User: The target is a DNA-binding response regulator of the OmpR family, from Brevundimonas, possibly just one domain: MSNRVLIVEDDAMLREAMDLILTQAGYQVLTAATGAGVTALATRFEPHLVLLDVSLPDTSGVEVLRNLRRWNVRVPVVMVTANRTPEIVRDVMASGGNGYLLKPFEPKDLIDRVRRALSPSSPRTGG

The starting nanobody is: QVQLVESGGGLVQAGGSLRLSCAASGFTSSTNFMAWFRRAPGKEREFVAAIILRYGWTFYTDSVKGRFTISRDHAKNTVSLQMNSLRPEDTAVYYCAAASPRNFLNRNYEDYYWGQGTRVTVSA

The two are predicted to dock like this:
Amino acid sequence: MSNRVLIVEDDAMLREAMDLILTQAGYQVLTAATGAGVTALATRFEPHLVLLDVSLPDTSGVEVLRNLRRWNVRVPVVMVTANRTPEIVRDVMASGGNGYLLKPFEPKDLIDRVRRALSPSSPRTGG
Amino acid sequence: QVQLVESGGGLVQAGGSLRLSCAASGFTSSTNFMAWFRRAPGKEREFVAAIILRYGWTFYTDSVKGRFTISRDHAKNTVSLQMNSLRPEDTAVYYCAAASPRNFLNRNYEDYYWGQGTRVTVSA
């Protein structure tokens, strides 16, 4: 059974390229071009991971993340961003984000980040 | 209008190498995916290799991984397929194609732009 990944990315070329990369790697992929309706999509699709662009045409990806958590959607969320400011990092962590993928990236970076986000990030018992 | 012209085909002995080239023109914003397909006599076209032009990301069918390399030459606006360690089963007409990644994922081959093909023959 393939892990399900939801990609929220407004750039059609990048969105389709990420879809291709992850589909070829064996994931089941659904995509969205805007932040509107992402909570509903996540509820129906039941993704194991969401890749969420910080910059969306209708809203901020951080606001989408906040909305997911407000509706008690607990799925891991990895933020995709070109912006490395400490403010953005703090906002994502404070809002319950689960990591980052910095643009520009290579296919290996995408696949490795997805694998990491779907696996335990550290020993669970501290030892 | 998208136009694709392949070159570099020929006859080569097993174990040899060939380099195919595809000169491309007339691209729209939706045709950023370039691929090589091949058709052996009596068979359907099969995917060989692809590149996403904007990002340089590459993909290969399993039977050619490690032997074939797809690349682009920005200066000449061409996409090439370096074929090493050729085998008789690589004998086919090789076609250059242009499309979007979505058309590739959905197997919408009728929406692809196709070149005329270049013949590669690998003798034992």
């Amino acid at each position: 059974m393939s892990n399900r990944v939801l990609i929220v990315e407004d750039d059609a070329m990048l969105r389709e390229a990420m879809d291709l990369i992850l589909t070829q790697a064996g994931y089941q992929v659904l995509t969205a071009a805007t932040g509107a309706g992402v909570t509903a999509l996540a509820t129906r699709f039941e993704p194991h991971l969401v890749l969420l662009d910080v910059s969306l045409p209708d809203t901020s990806g951080v606001e989408v993340l906040r909305n997911l958590r407000r509706w008690n959607v607990r799925v891991p969320v990895v933020m995709v961003t070109a912006n490395r400011t400490p403010e953005i990092v703090r906002d994502v962590m404070a809002s319950g984000g689960n990591g980052y993928l910095l643009k520009p990236f290579e296919p290996k970076d995408l696949i490795d980040r997805v694998r990491r986000a779907l696996s335990p990030s550290s020993p669970r018992t501290g030892g | 209008q998208v136009q694709l012209v392949e070159s570099g085909g020929g006859l080569v002995q097993a174990g040899g190498s060939l380099r195919l080239s595809c000169a491309a023109s007339g691209f729209t914003s939706s045709t950023n995916f370039m691929a090589w397909f091949r058709r052996a006599p009596g068979k359907e076209r099969e995917f060989v290799a692809a590149i996403i032009l904007r990002y340089g990301w590459t993909f290969y069918t399993d039977s050619v991984k490690g032997r074939f390399t797809i690349s682009r030459d920005h200066a000449k606006n061409t996409v090439s397929l370096q074929m090493n360690s050729l085998r008789p089963e690589d004998t086919a007409v090789y076609y250059c194609a242009a499309a979007s990644p979505r058309n590739f994922l959905n197997r919408n081959y009728e929406d692809y732009y196709w070149g005329q093909g270049t013949r590669v023959t690998v003798s034992a």

Where is the site?

Advisor: It spans target Met13, Leu14, Glu16, Ala17, Asp19, Leu20, Ile21, Gln24 and Pro107 in helices, and Asp11, Phe105 and Glu106 in loops. Every structure and binding outcome here comes from computation, not measurement. Numbering is sequential along each chain, with no antibody scheme. The starting nanobody, which has no reliable predicted pose, is the first incumbent, meaning the best design so far.

User: What comes of giving the binder tyrosine in place of Phe33, isoleucine in place of Trp57 and histidine in place of Arg102?

Advisor: This design ranks lower. It alters all three binding loops (CDRs), but neither it nor the incumbent is placed reliably, so contacts cannot explain why.

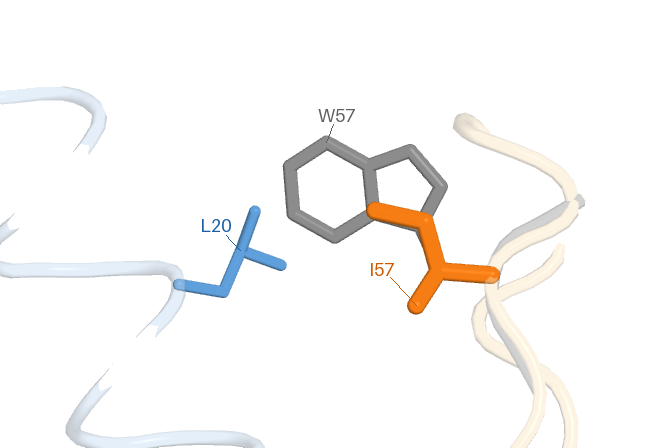
Isoleucine (orange) in place of binder Trp57 (gray), with target Leu20 (blue) and the old binder overlaid on the new pose. Here and below, any dashes link polar atoms that lie close in one sampled model; a bond that most other predictions lack is treated as absent in the text.

User: And tyrosine in place of Arg54 with tryptophan in place of Phe59?

Advisor: These CDR2 replacements are expected to reduce affinity. They remove a charge and add aromatic bulk, and the pose stays uncertain.

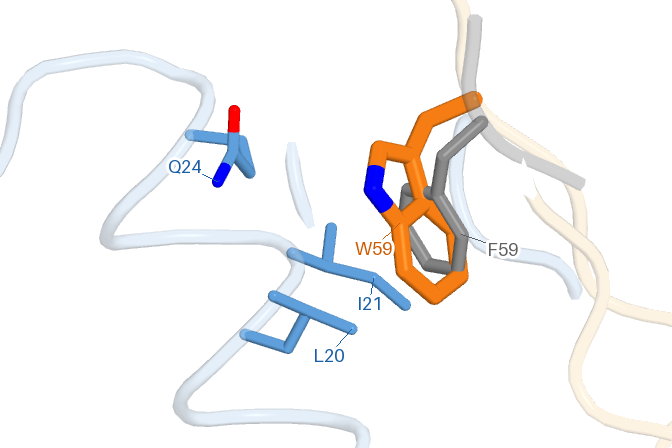
Tryptophan in place of binder Phe59, with target Leu20, Ile21 and Gln24.

User: What about tyrosine in place of Asn32 and isoleucine in place of Leu105?

Advisor: The pair is predicted to be harmful. CDR1 gains a ring and a CDR3 side chain branches differently, with no dependable contacts to interpret.

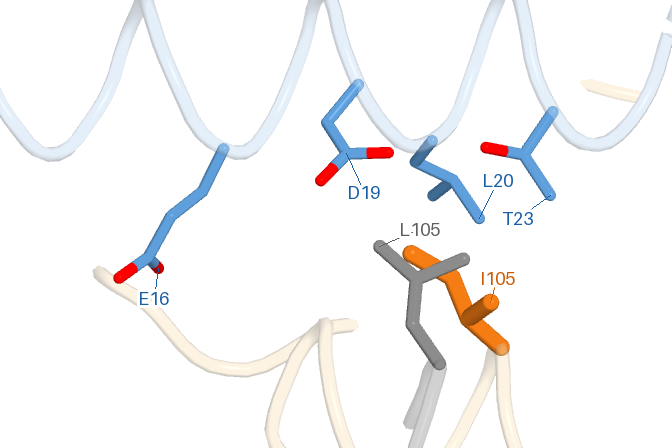
Isoleucine in place of binder Leu105, with target Glu16, Asp19, Leu20 and Thr23.

User: Valine in place of Trp57, with phenylalanine in place of Leu105?

Advisor: That ranks lower, so the start remains the incumbent. Trading an aromatic group in CDR2 for one in CDR3 leaves the placement unresolved.

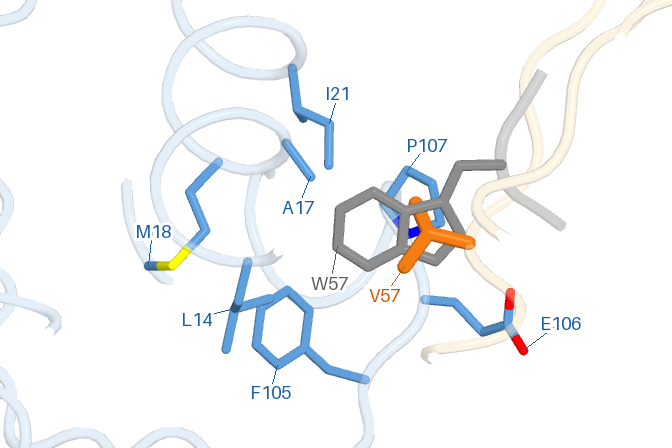
Valine in place of binder Trp57, with target residues including Ala17, Ile21, Phe105 and Pro107.

User: How about phenylalanine in place of Tyr55 and aspartate in place of Asn103?

Advisor: This design is predicted to boost binding, and both replacements carry forward. A credible pose appears, with Phe55 in CDR2 against target Met13, Leu14 and Ala17, a nonpolar patch suited to its ring. Asp103 in CDR3 makes no lasting target contact. It could act indirectly, so neither replacement can take sole credit.

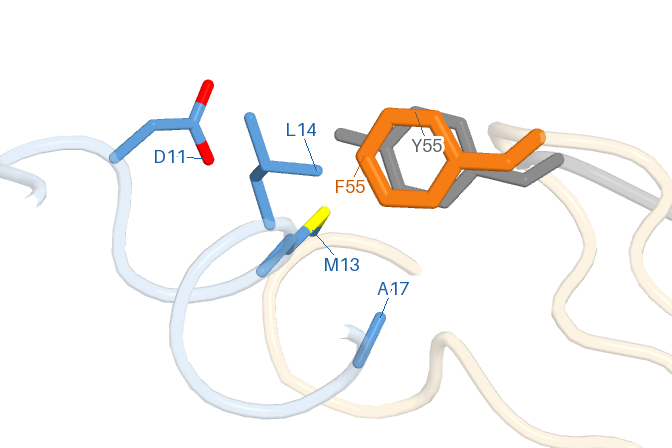
Phenylalanine in place of binder Tyr55, with target Asp11, Met13, Leu14 and Ala17.

User: What if this incumbent gets serine in place of Asn32, tyrosine in place of Phe55 and lysine in place of Arg102?

Advisor: It ranks far lower. In the incumbent, Asn32 touches target Met13, and Arg102 forms a salt bridge with target Glu16, despite the target's like-charged Arg15 nearby. Lysine keeps the charge with a different shape, but the new pose is too uncertain to show whether the bridge survives.

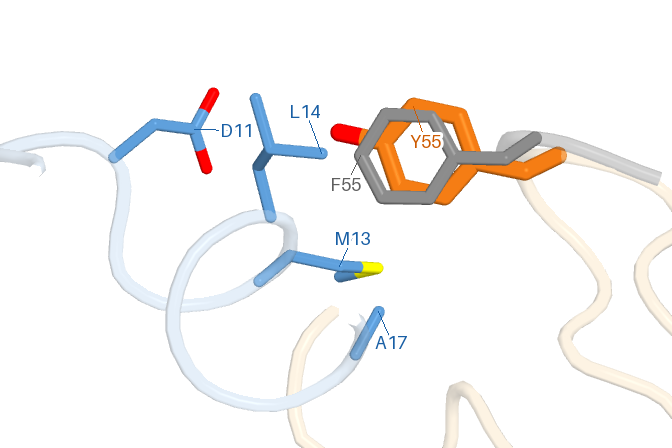
Tyrosine in place of binder Phe55, with target Asp11, Met13, Leu14 and Ala17.

User: And tyrosine in place of Phe55 with glutamine in place of Arg102?

Advisor: Together they are expected to reduce affinity sharply, and no clear pose remains. Neutral glutamine cannot form the salt bridge to target Glu16, a plausible cost, though inseparable here from the added hydroxyl at binder position 55.

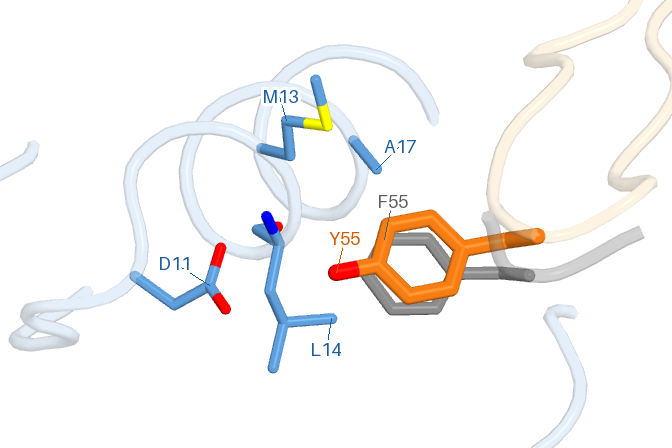
Target Asp11, Met13, Leu14 and Ala17, shown with tyrosine in place of binder Phe55.

User: What about tyrosine in place of Phe55 with leucine in place of Pro101?

Advisor: This design is predicted to be very harmful. The incumbent's Pro101 rests against target Glu16 and Leu20, whereas the variant cannot be placed reliably. Proline restricts the backbone, so replacing it in this setting may alter the shape of CDR3.

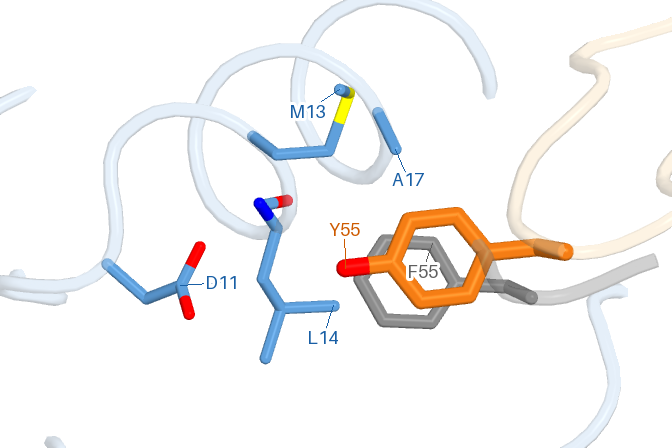
Tyrosine in place of binder Phe55, alongside target Asp11, Met13, Leu14 and Ala17.

User: Phenylalanine in place of Arg54, with tyrosine in place of Pro101?

Advisor: That ranks far lower, with an unresolved pose. The incumbent's Arg54 pairs with target Asp11 and lies against Met13. Losing that salt bridge could matter, as could crowding from a ring at binder position 101.

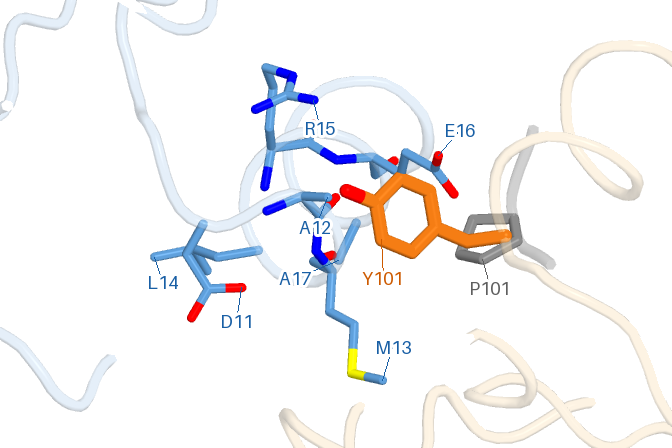
Tyrosine in place of binder Pro101, overlaid on the incumbent's pose, with target Asp11 through Ala17.

User: How do tyrosine in place of Ile52, tyrosine in place of Pro101 and valine in place of Phe104 fare?

Advisor: They are predicted to diminish binding greatly. In the incumbent, Ile52 meets target Ala17 and Phe104 meets target Leu20. The tyrosines may overfill the interface while valine leaves a gap, but there is no trustworthy pose to confirm it.

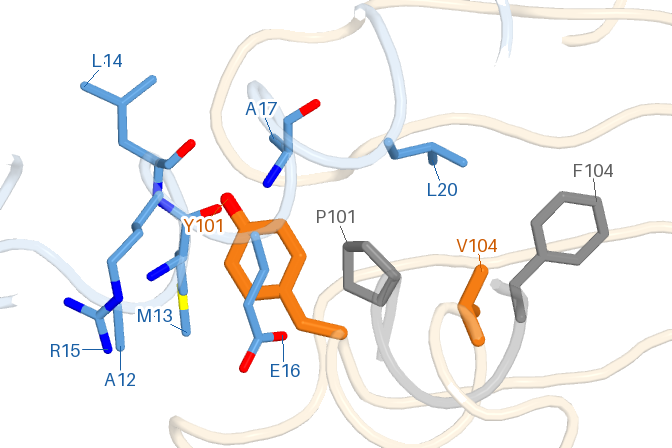
Tyrosine in place of binder Pro101 and valine in place of Phe104, overlaid on the incumbent's pose, with target residues including Glu16, Ala17 and Leu20.

User: And methionine in place of both Phe104 and Leu105?

Advisor: The design ranks lower. Both incumbent residues touch target Leu20, and binder Leu105 also reaches target Asp19 and Thr23. Methionine is nonpolar but more flexible, so it may fit less snugly, though the new placement is uncertain.

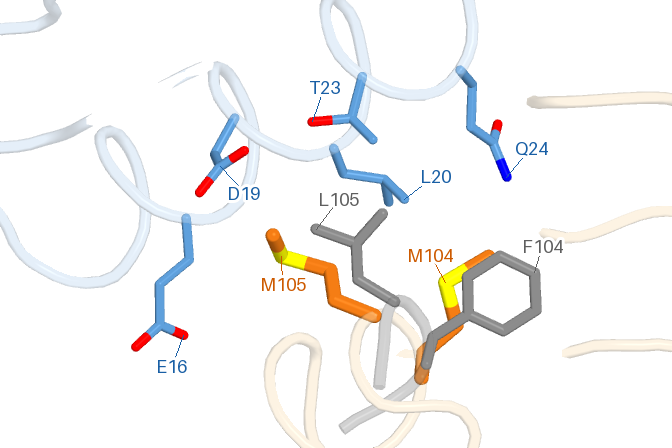
Methionine in place of binder Phe104 and Leu105, with target Glu16, Asp19, Leu20, Thr23 and Gln24.

User: What about tyrosine in place of Phe55, glycine in place of Ala99 and leucine in place of Pro101?

Advisor: This combination is expected to enhance affinity greatly, and it becomes the incumbent. Binder Tyr55 keeps the contacts with target Met13, Leu14 and Ala17. Leu101 retains proline's contacts with target Glu16 and Leu20 and adds Met13 and Ala17. Binder Leu105 gains target Glu16 and loses Thr23.

Binder position 99 has no persistent target contact before or after, yet the other two replacements without Gly99 rank far lower. Glycine therefore makes the difference in this combination, perhaps by letting CDR3 bend to seat Leu101.

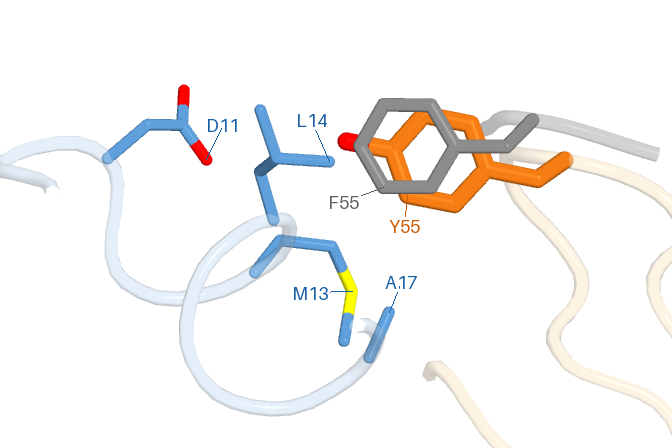
Tyrosine in place of binder Phe55, with target Asp11, Met13, Leu14 and Ala17.

User: From there, what do valine in place of Ile52 and tyrosine in place of Phe104 do?

Advisor: They are predicted to be very harmful. The shorter Val52 loses target Ala17 and only grazes Met13. Tyr104 still meets target Leu20, but binder Leu101 no longer does. Looser nonpolar packing is a likely cause, with either replacement possibly responsible.

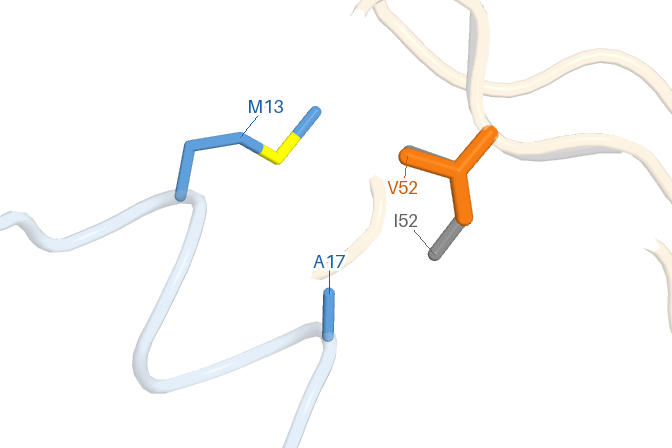
Valine in place of binder Ile52, with target Met13 and Ala17.

User: Valine in place of Leu101, with histidine in place of Leu105?

Advisor: This design ranks far lower. Val101 keeps target Met13 and Glu16 but loses Ala17 and Leu20, and binder Tyr55 also loses Ala17. His105 hydrogen-bonds to target Asp19, keeps Leu20 and trades Glu16 for Thr23, while binder Trp57 gains a hydrogen bond to the backbone of target Phe105. The new bonds apparently do not repay the lost packing.

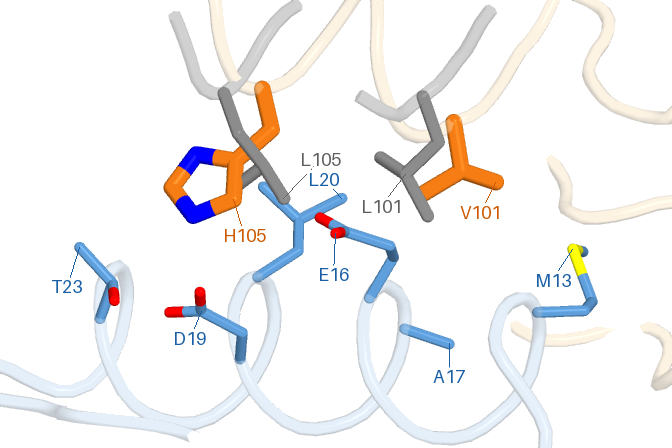
Valine in place of binder Leu101 and histidine in place of Leu105, with target residues including Ala17, Asp19 and Leu20.

User: And serine in place of Tyr55 with asparagine in place of Leu105?

Advisor: The pair is predicted to diminish binding sharply. Little Ser55 has no lasting hold on the patch the ring covers. Asn105 exchanges leucine's packing for hydrogen bonds to the side chain and backbone of target Glu16, and binder Arg102 loses its salt bridge there. Again, polar contacts seem poor compensation.

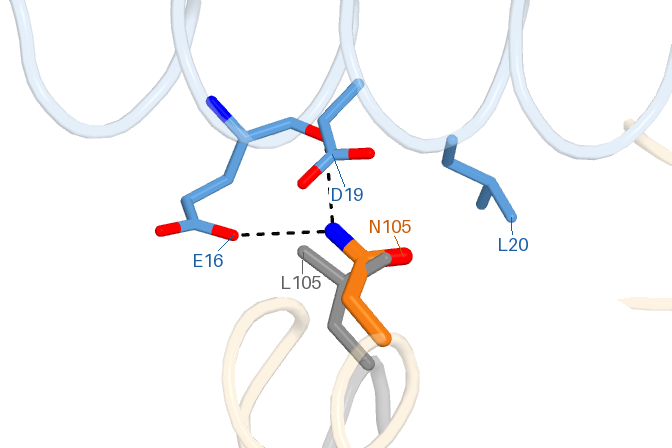
Asparagine in place of binder Leu105, with target Glu16, Asp19 and Leu20.

User: What about glutamate in place of Arg54, glutamine in place of Arg102 and asparagine in place of Asp103?

Advisor: These are expected to reduce affinity greatly, and the pose becomes unreliable. The arginines that pair with target Asp11 and Glu16 are both gone, and binder Glu54 may repel Asp11. Binder Asp103 has no stable target contact to lose, so its part is unclear.

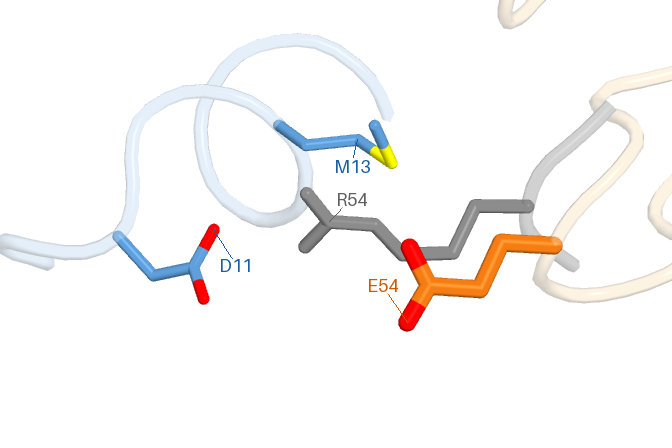
Glutamate in place of binder Arg54, with target Asp11 and Met13.

User: Isoleucine in place of Tyr55, asparagine in place of Leu101 and lysine in place of Leu105?

Advisor: That design ranks far lower and has no convincing placement. It removes the ring over target Leu14 and puts polar groups where both leucines cover target Leu20, probably a poor match for that greasy surface.

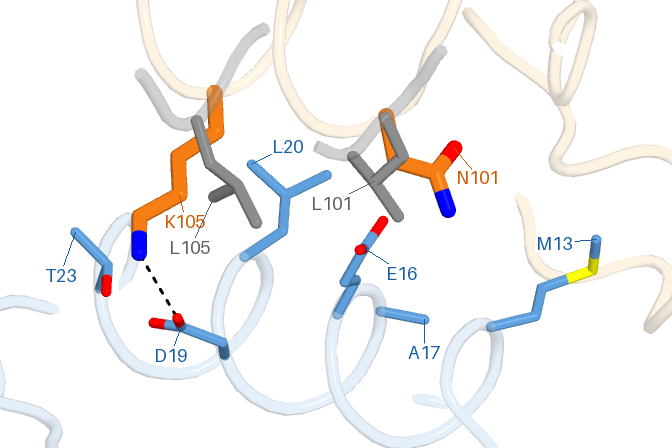
Asparagine in place of binder Leu101 and lysine in place of Leu105, with target residues including Met13, Glu16, Asp19 and Leu20.

User: How about phenylalanine in place of both Arg54 and Tyr55, with isoleucine in place of Trp57?

Advisor: The set is predicted to be very harmful, leaving the pose in doubt. The incumbent's Trp57 spans target Ala17, Ile21, Phe105 and Pro107, a stretch isoleucine probably cannot cover. Losing the salt bridge to target Asp11 may add to the cost.

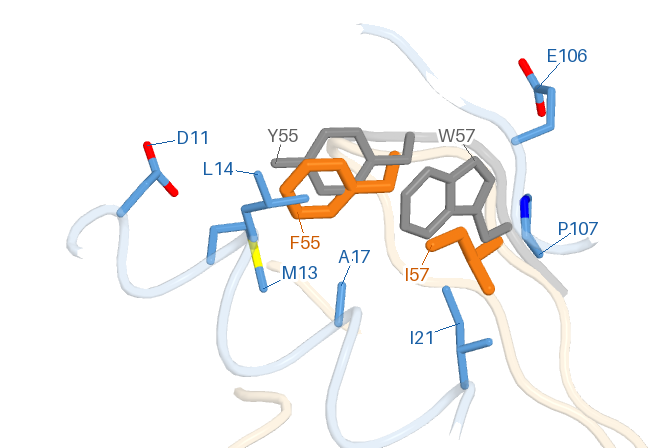
Isoleucine in place of binder Trp57 and phenylalanine in place of Tyr55, overlaid on the incumbent's pose, with target residues including Leu14, Ala17, Ile21 and Pro107.

User: Which design is best overall?

Advisor: The one differing from the start by Gly99, Leu101 and Asp103, all in CDR3. It ranks far higher than the start, with moderate confidence in its predicted interface.

Its sequence is: QVQLVESGGGLVQAGGSLRLSCAASGFTSSTNFMAWFRRAPGKEREFVAAIILRYGWTFYTDSVKGRFTISRDHAKNTVSLQMNSLRPEDTAVYYCAAGSLRDFLNRNYEDYYWGQGTRVTVSA

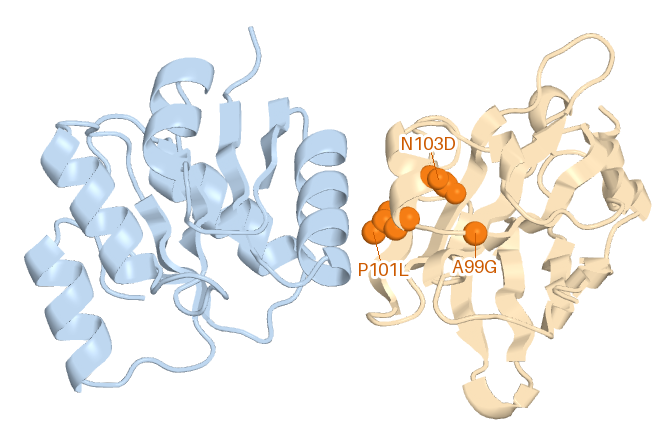
The whole complex, with the target pale blue, the binder pale orange and side chains that differ from the start as orange spheres.

User: What does this target want from a binder?

Advisor: The predictions favor broad nonpolar coverage of target Met13, Leu14, Ala17, Leu20 and Ile21. CDR2 supplies Ile52 and the rings of Tyr55, Trp57 and Phe59. CDR3 supplies Leu101, Phe104 and Leu105, with Leu101 favored only alongside Gly99 among these designs. In CDR1, Asn32 touches target Met13 and Phe33 touches target Leu20. The favored design also has positive charges at Arg54 and Arg102, paired with target Asp11 and Glu16 respectively.

Because the replacements come in groups, most single-position preferences are inferences. Still, the predictions favor keeping both arginines and avoiding shorter side chains at binder positions 52, 55 and 57, tyrosine or valine at 101, and polar residues at 105, even ones that add hydrogen bonds.